# Fitting a nanobody to a mixed surface on profilin

This site on profilin, an actin-binding protein here taken from an unclassified Yarrowia, sets nonpolar side chains among acidic and basic ones. A binder must cover the greasy parts without stripping water from charges it cannot partner.

Target sequence: MSEIAKALDAMLQDSGELSGAIAMRPDYLCIGARGCAVPKDASHFAEAEKLFDADGCVSIDFKDYLVTLQKGQGVIIGVYRPK

Starting nanobody: QVQLVESGGGLVQAGDSLRLSCAASGRTSRIKTMAWFRQAPGKEREFVAAILLKSDTTYYADSVRGRFTISKDNAKNTVNLRMNSLKSEDTAIYYCAAKNAVILEDSTFSTDGAYWGQGTQVTVSS

Predicted structure:
């Protein structure tokens, strides 16, 4: 099991408020998805590249969820919260 | 925390133009998307147009594309809807809405978690 998969599992276990999580490369290739997140969501999130704030964060109204993307070191992490 | 006030509604004839404005006040710094909805008598509230405040990206319902233009005025903290070539089916109460999240090209503006104005009546006579 990859380090990414373990990290996503831990995030969902640590927060009862998250319904899903996704990890993506900076080019929005999905490298892990958990819970309600599916790999093809990544192609939709590529549209948000120009919308990140100065802290590397963007919140997206996406399907039945509020999805927050955060840029990190070589990875973009998305967390899904119910609306 | 956020108050939205619409203005500019009225009675006009088919073919006329009209400009609606929505002024936002309160905790406006977190607003990412502003939009217009409308509700005709006996119908559900329907999406009209939206603008992403950071990028100026705009979205329109098919029924208004090419006739309506949404724009913003950052100096006045105001979003506008210019409505050209009005038709009787445009008759409705127009509502301004705001959200602290962005929307994407193939998404609809969901009503959950949105701030709403009181609405302004637009009546188009034939």

Every structure and binding outcome here comes from prediction, and none from measurement. Numbering runs sequentially along each chain, without an antibody scheme. The starting nanobody is the first lead.

## Round 1

Is the nanobody a worse binder after changing R to S at position 30?

No, it is predicted to bind about the same, so the lead stands. Neither side chain at this CDR1 position keeps steady contact with profilin, which probably explains why the charge is dispensable.

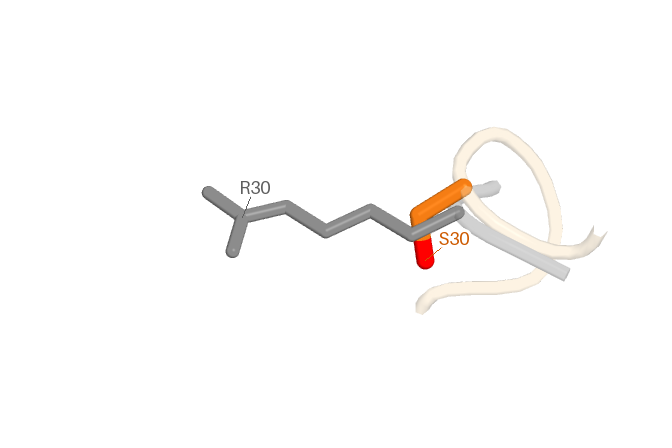
R to S at position 30, with no target residue near enough to draw; close-ups show old side chains in gray, new ones in orange and target residues in blue. In every panel, a dashed line is a polar contact in that particular model; the text follows the consensus of the predictions, so the two can differ.

## Round 2

Would you expect L to T at position 104 to destabilise the complex?

Yes, severe destabilisation is predicted. In CDR3, L104 rests against target H44, E47 and I60. With threonine, no reliable binding arrangement emerges, perhaps because this shorter, more polar residue cannot fill the same space.

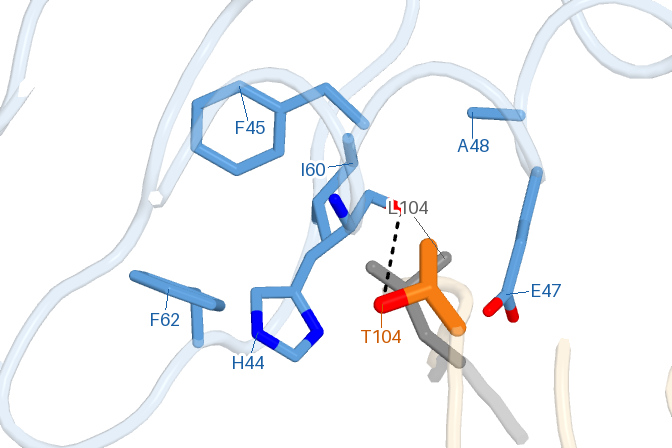
L to T at position 104, beside target H44, E47 and I60.

## Round 3

Do K to Y at position 99 and I to H at position 103 make a stronger binder than the current lead?

No, predicted binding is weaker. In CDR3, K99 forms a salt bridge with target D61, which tyrosine only grazes. H103 packs and hydrogen-bonds with D61, improving on isoleucine's faint touch, but binder S110 loses its hydrogen bonds to target D61 and K83, and binder D112 leaves K83. This round alone cannot apportion the blame.

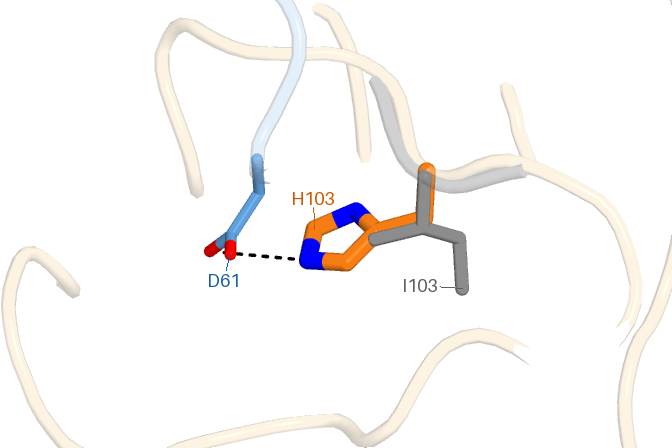
I to H at position 103, beside target D61.

## Round 4

Could you check whether S to M at position 55 gives a better binder than the current lead?

It gives a far poorer one in the prediction. S55 in CDR2 just brushes target K50 and L51, and the methionine variant cannot be placed with confidence. A long side chain may not fit here.

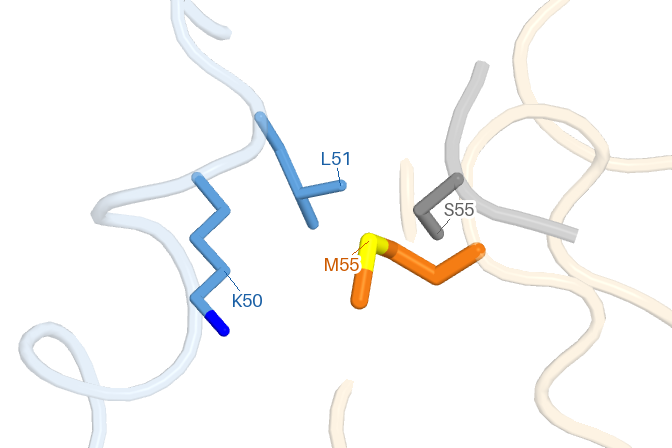
S to M at position 55, beside target K50 and L51.

## Round 5

Is L to G at position 104, with F to Y at position 109, positive, negative or null for affinity?

Strongly negative, the prediction says, with no dependable pose. Glycine removes the side chain lying against target H44, E47 and I60, whereas F109 in CDR3 only skims target D61. Round 2 makes the lost leucine a suspect, though tyrosine may contribute.

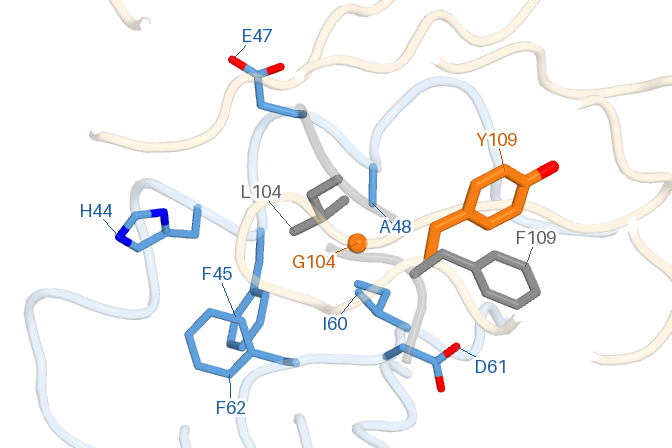
L to G at position 104 and F to Y at position 109, with target H44, E47, I60 and D61.

## Round 6

How would you characterise the effect of L to M at position 52 on binding?

Very unfavourable: modelled binding suffers greatly. L52 in CDR2 sits against target L51, and methionine leaves the docking uncertain. Both are nonpolar, so leucine's branched shape probably matters.

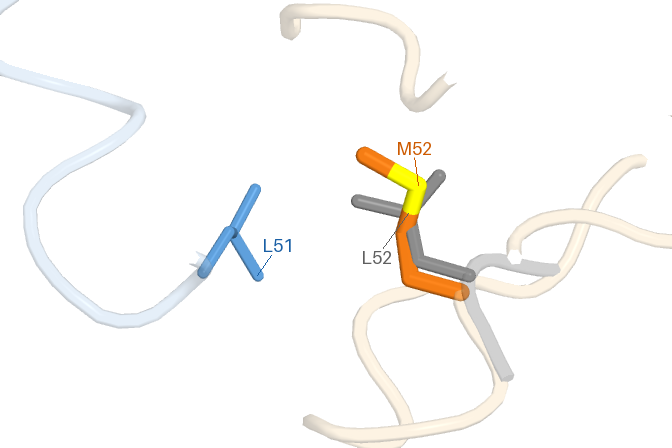
L to M at position 52, beside target L51.

## Round 7

Is the nanobody a worse binder than the current lead after K to Y at position 99 alone?

Yes, it is predicted to bind far worse, with no trustworthy pose. Lysine's salt bridge to target D61 seems to outweigh its closeness to the like-charged target K83. The milder loss in round 3 suggests that binder H103 partly compensates there.

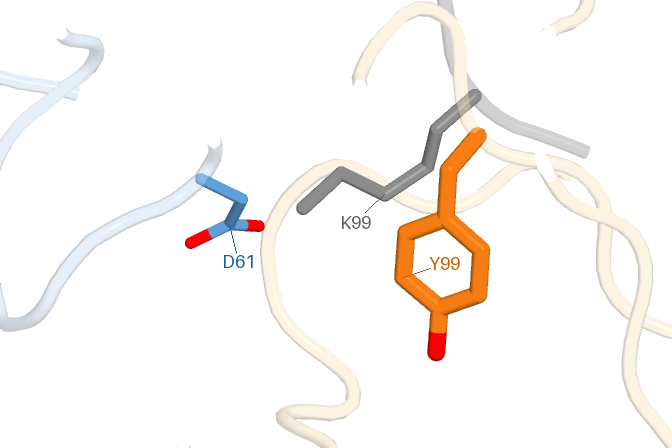
K to Y at position 99, beside target D61.

## Round 8

Would you expect A to I at position 101, with D to R at position 112, to destabilise the complex?

Yes, it is predicted to be much less stable, and its geometry is unresolved. In the lead's CDR3, A101 nestles against target S59 and I60, and D112 against target K83. Isoleucine may crowd the strand, arginine may repel the lysine, or both.

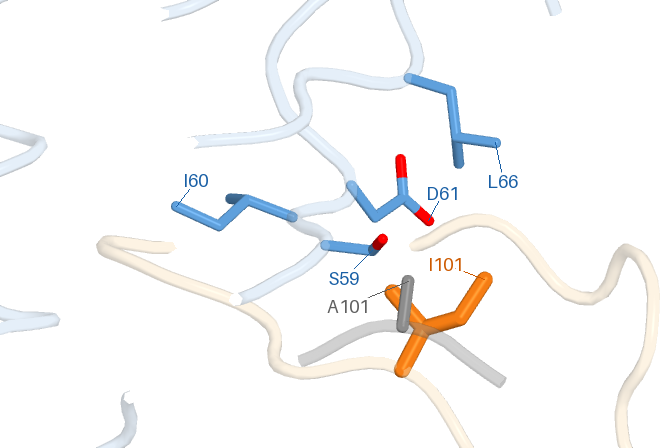
A to I at position 101, beside target S59, I60, D61 and L66.

## Round 9

Is the variant with L to M at position 104 a stronger binder than the current lead?

No, it is computed to be much weaker. Leucine's fit against target H44, E47 and I60 gives way to an uncertain pose, so similar size and greasiness are apparently insufficient.

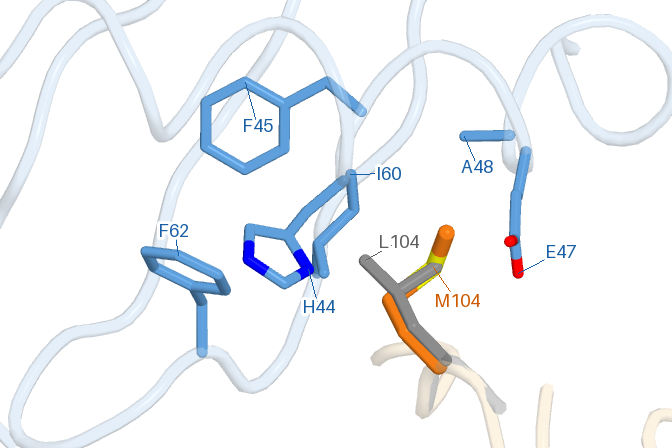
L to M at position 104, beside target H44, E47 and I60.

## Round 10

Could you check whether S to V at position 55, with A to S at position 101, gives a better binder?

Yes, it is the better binder as modelled, and both changes enter the lead. V55 presses against target L51, which serine only brushes. S101 keeps alanine's contact with target S59 and trades packing on I60 for a hydrogen bond to D61.

Elsewhere, binder L104 leaves target H44, binder E105 loses its backbone hydrogen bond to target E47, and binder D106 no longer sits near that like charge. Valine suits a nonpolar neighbour and a hydroxyl suits an aspartate, but neither change earns sole credit.

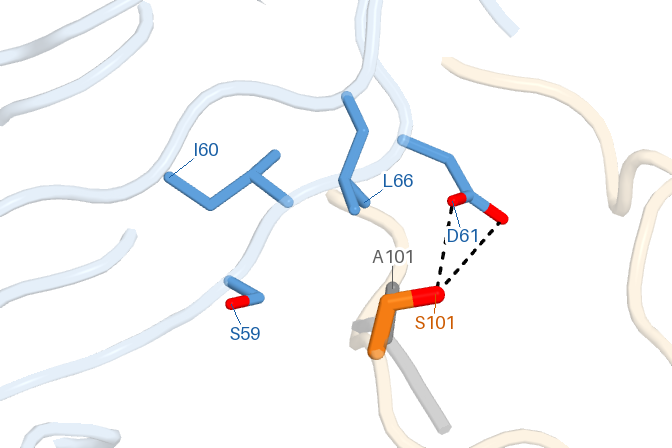
A to S at position 101, beside target S59, I60, D61 and L66.

## Round 11

Would you rate D to S at position 112 as positive, negative or null for affinity?

Null is the prediction, and the lead keeps aspartate. Both residues make only glancing contact with target K83, so the charge seems to add little.

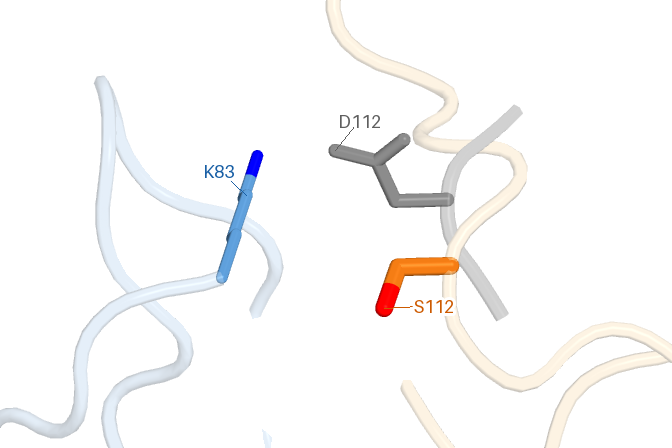
D to S at position 112, beside target K83.

## Round 12

What effect do S to A at position 101 and S to L at position 110 have on binding?

A very unfavourable one is predicted. Alanine regains target I60 but forfeits the hydrogen bond to D61, while L110 in CDR3 lies against target K83 as serine does. Binder K99, L104 and E105 gain contacts with target D61, H44 and E47 respectively, to no avail. The missing hydroxyl at 101 or the bulk at 110 could be responsible.

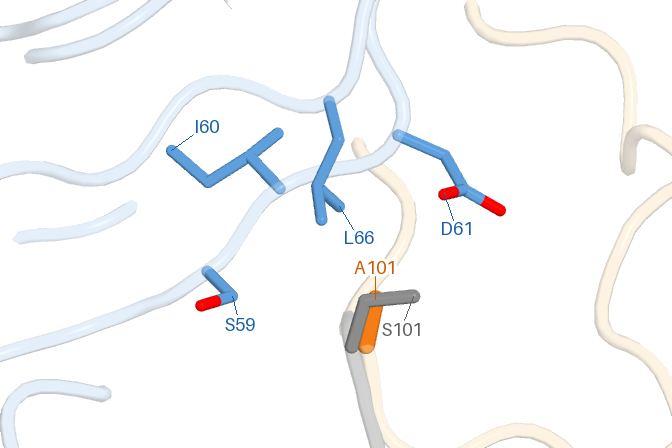
S to A at position 101, beside target S59, I60, D61 and L66.

## Round 13

Is the nanobody a worse binder than the current lead after D to S at position 106?

No, it is predicted to bind better, and the change is kept. Neither residue at this CDR3 position touches profilin steadily, so contacts do not explain the gain. Less repulsion is one possibility, since D106 lies near target E47 in the starting design.

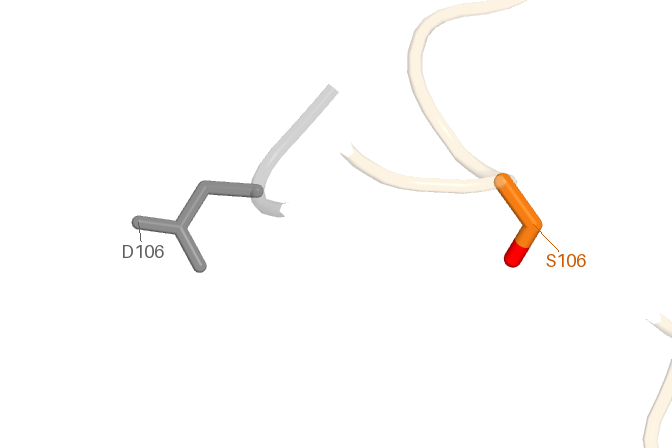
D to S at position 106, overlaid, with no target residue near enough to draw.

## Round 14

Would you expect T to D at position 108 to destabilise the complex?

Yes, a large loss of stability is predicted, with no convincing pose. T108 in CDR3 leans on target D61 and hydrogen-bonds to its backbone. Aspartate lacks the hydroxyl and would probably put two negative charges side by side.

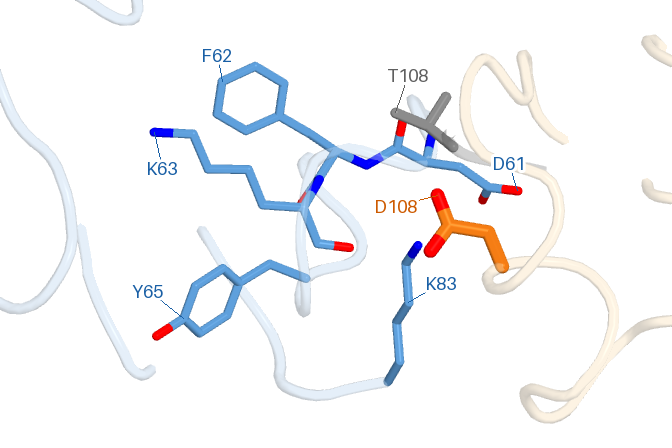
T to D at position 108, overlaid on the earlier pose, with target D61, K63 and K83.

## Round 15

Do S to A at position 101 and I to V at position 103 make a stronger binder than the current lead?

No, a weaker one is predicted. A101 contacts target I60 and D61 without serine's hydrogen bond, and V103 scarcely reaches D61, against which isoleucine packs. Binder S110 loses target D61 and K83, binder K99 closes in on both, and binder L104 regains target H44. A looser hold around D61 is plausible, but neither change is isolated.

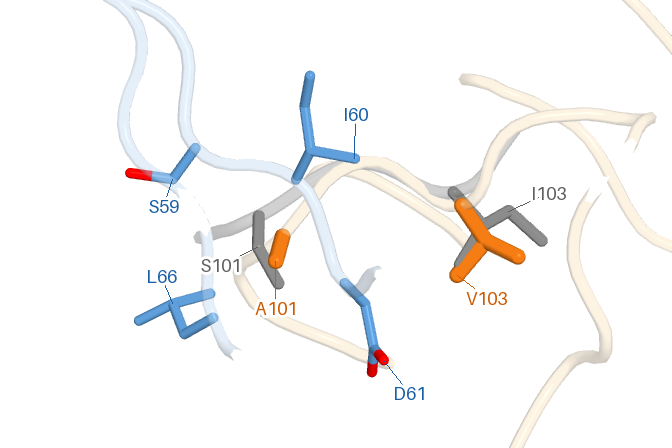
S to A at position 101 and I to V at position 103, with target S59, I60 and D61.

## Round 16

Could you check whether S to R at position 101, with L to F at position 104, gives a better binder?

It gives a far poorer one as modelled, with no secure placement. In the lead, S101 meets target S59 and D61, and L104 fits against target E47, A48 and I60. Either larger replacement might overfill its space.

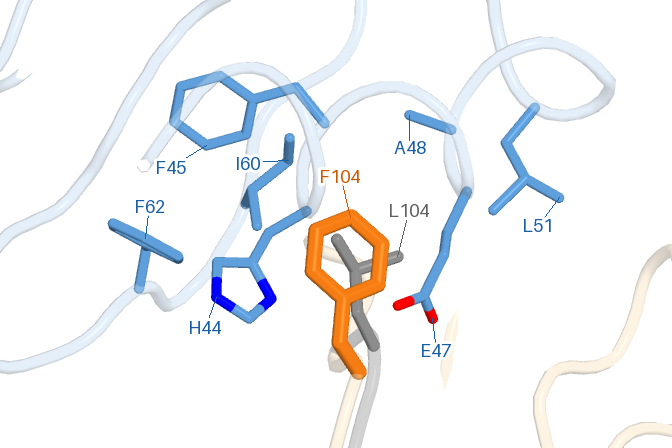
L to F at position 104, beside target E47, A48, L51 and I60.

## Round 17

Would you rate F to I at position 109 as positive, negative or null for affinity?

Positive, by prediction, and isoleucine joins the lead. Both side chains merely graze target D61, and binder S110 loses its backbone hydrogen bond to that residue. The contacts leave this gain unexplained.

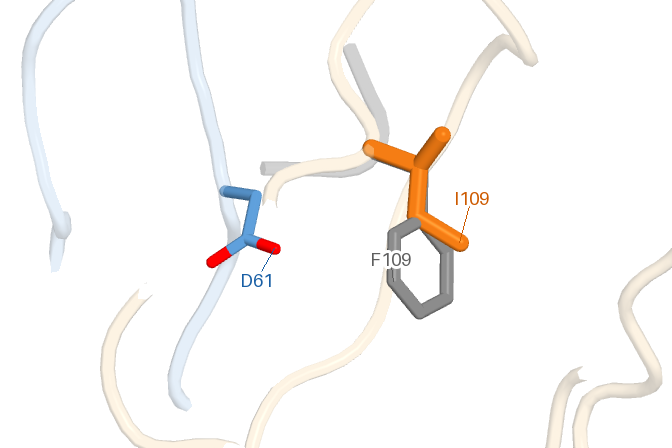
F to I at position 109, beside target D61.

## Round 18

How would you characterise the effect of L to P at position 52 with S to G at position 101?

Very unfavourable: predicted binding falls sharply. Proline gives up leucine's contact with target L51, and glycine only skims target S59, I60, D61 and L66, without serine's hydrogen bond. Binder I103 loses its packing and T108 its hydrogen bond at target D61, although binder K99 and L104 gain contacts. Both loops probably suffer, in unknown proportion.

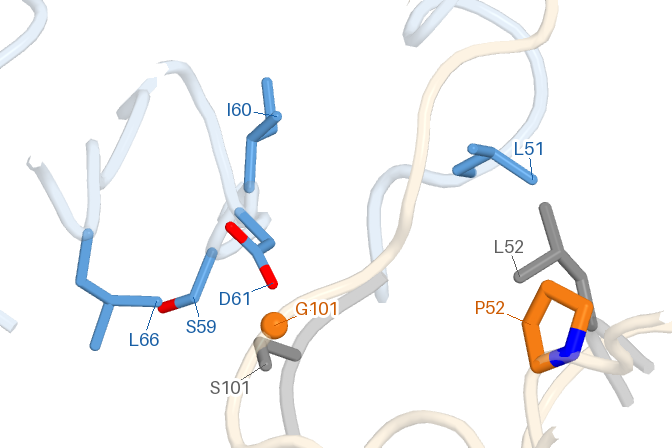
L to P at position 52 and S to G at position 101, with target L51, S59, I60 and D61.

## Round 19

Is the nanobody a worse binder after D to S at position 112, now made on the current lead?

No, it is expected to bind about the same, and aspartate stays. Either residue rests against target K83, again suggesting that this contact needs no negative charge.

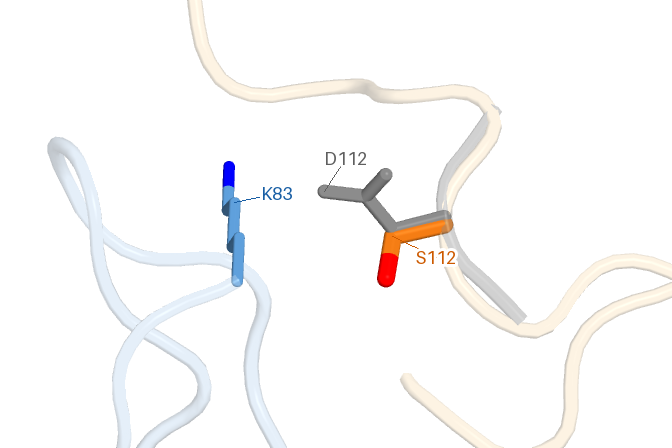
D to S at position 112, beside target K83.

## What this profilin wants from a binder

The best design carries S to V at position 55, A to S at position 101, D to S at position 106 and F to I at position 109. It is predicted to bind far better than the start, with a confidently modelled interface.

Final sequence: QVQLVESGGGLVQAGDSLRLSCAASGRTSRIKTMAWFRQAPGKEREFVAAILLKVDTTYYADSVRGRFTISKDNAKNTVNLRMNSLKSEDTAIYYCAAKNSVILESSTISTDGAYWGQGTQVTVSS

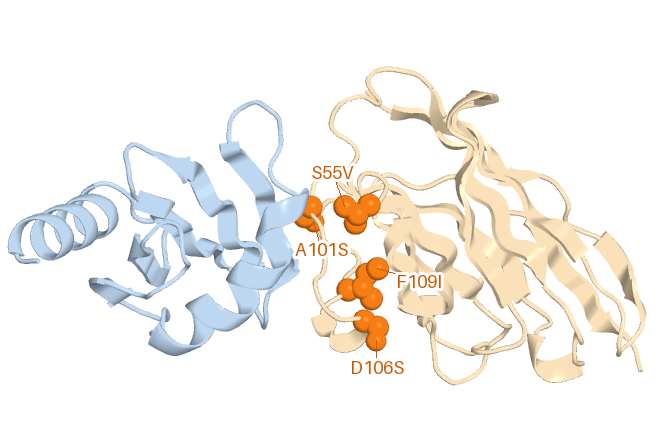
The final complex, with profilin pale blue, the nanobody pale orange and side chains that differ from the start as orange spheres.

The predictions favour branched nonpolar side chains against the target's helical face: binder L52 and V55 on target L51, and binder L104 among target E47, A48 and the strand residue I60. Two binder positions never varied also carry the interface. K54 meets target L51 and the F52 backbone, while V102 packs against target L51, V58 and I60 and pairs its backbone with S59 and D61.

Around target D61, they favour polar partners from the binder: K99 for a salt bridge, and S101 and T108 for hydrogen bonds, with I103 packed alongside. The evidence for V55, S101 and I103 comes only from paired changes. Serine at binder position 106 and isoleucine at 109 help for unclear reasons, while 30 and 112 tolerate serine.

The predictions argue against methionine at binder positions 52, 55 or 104, threonine at 104, tyrosine at 99 and aspartate at 108, and more tentatively against bulk at 101.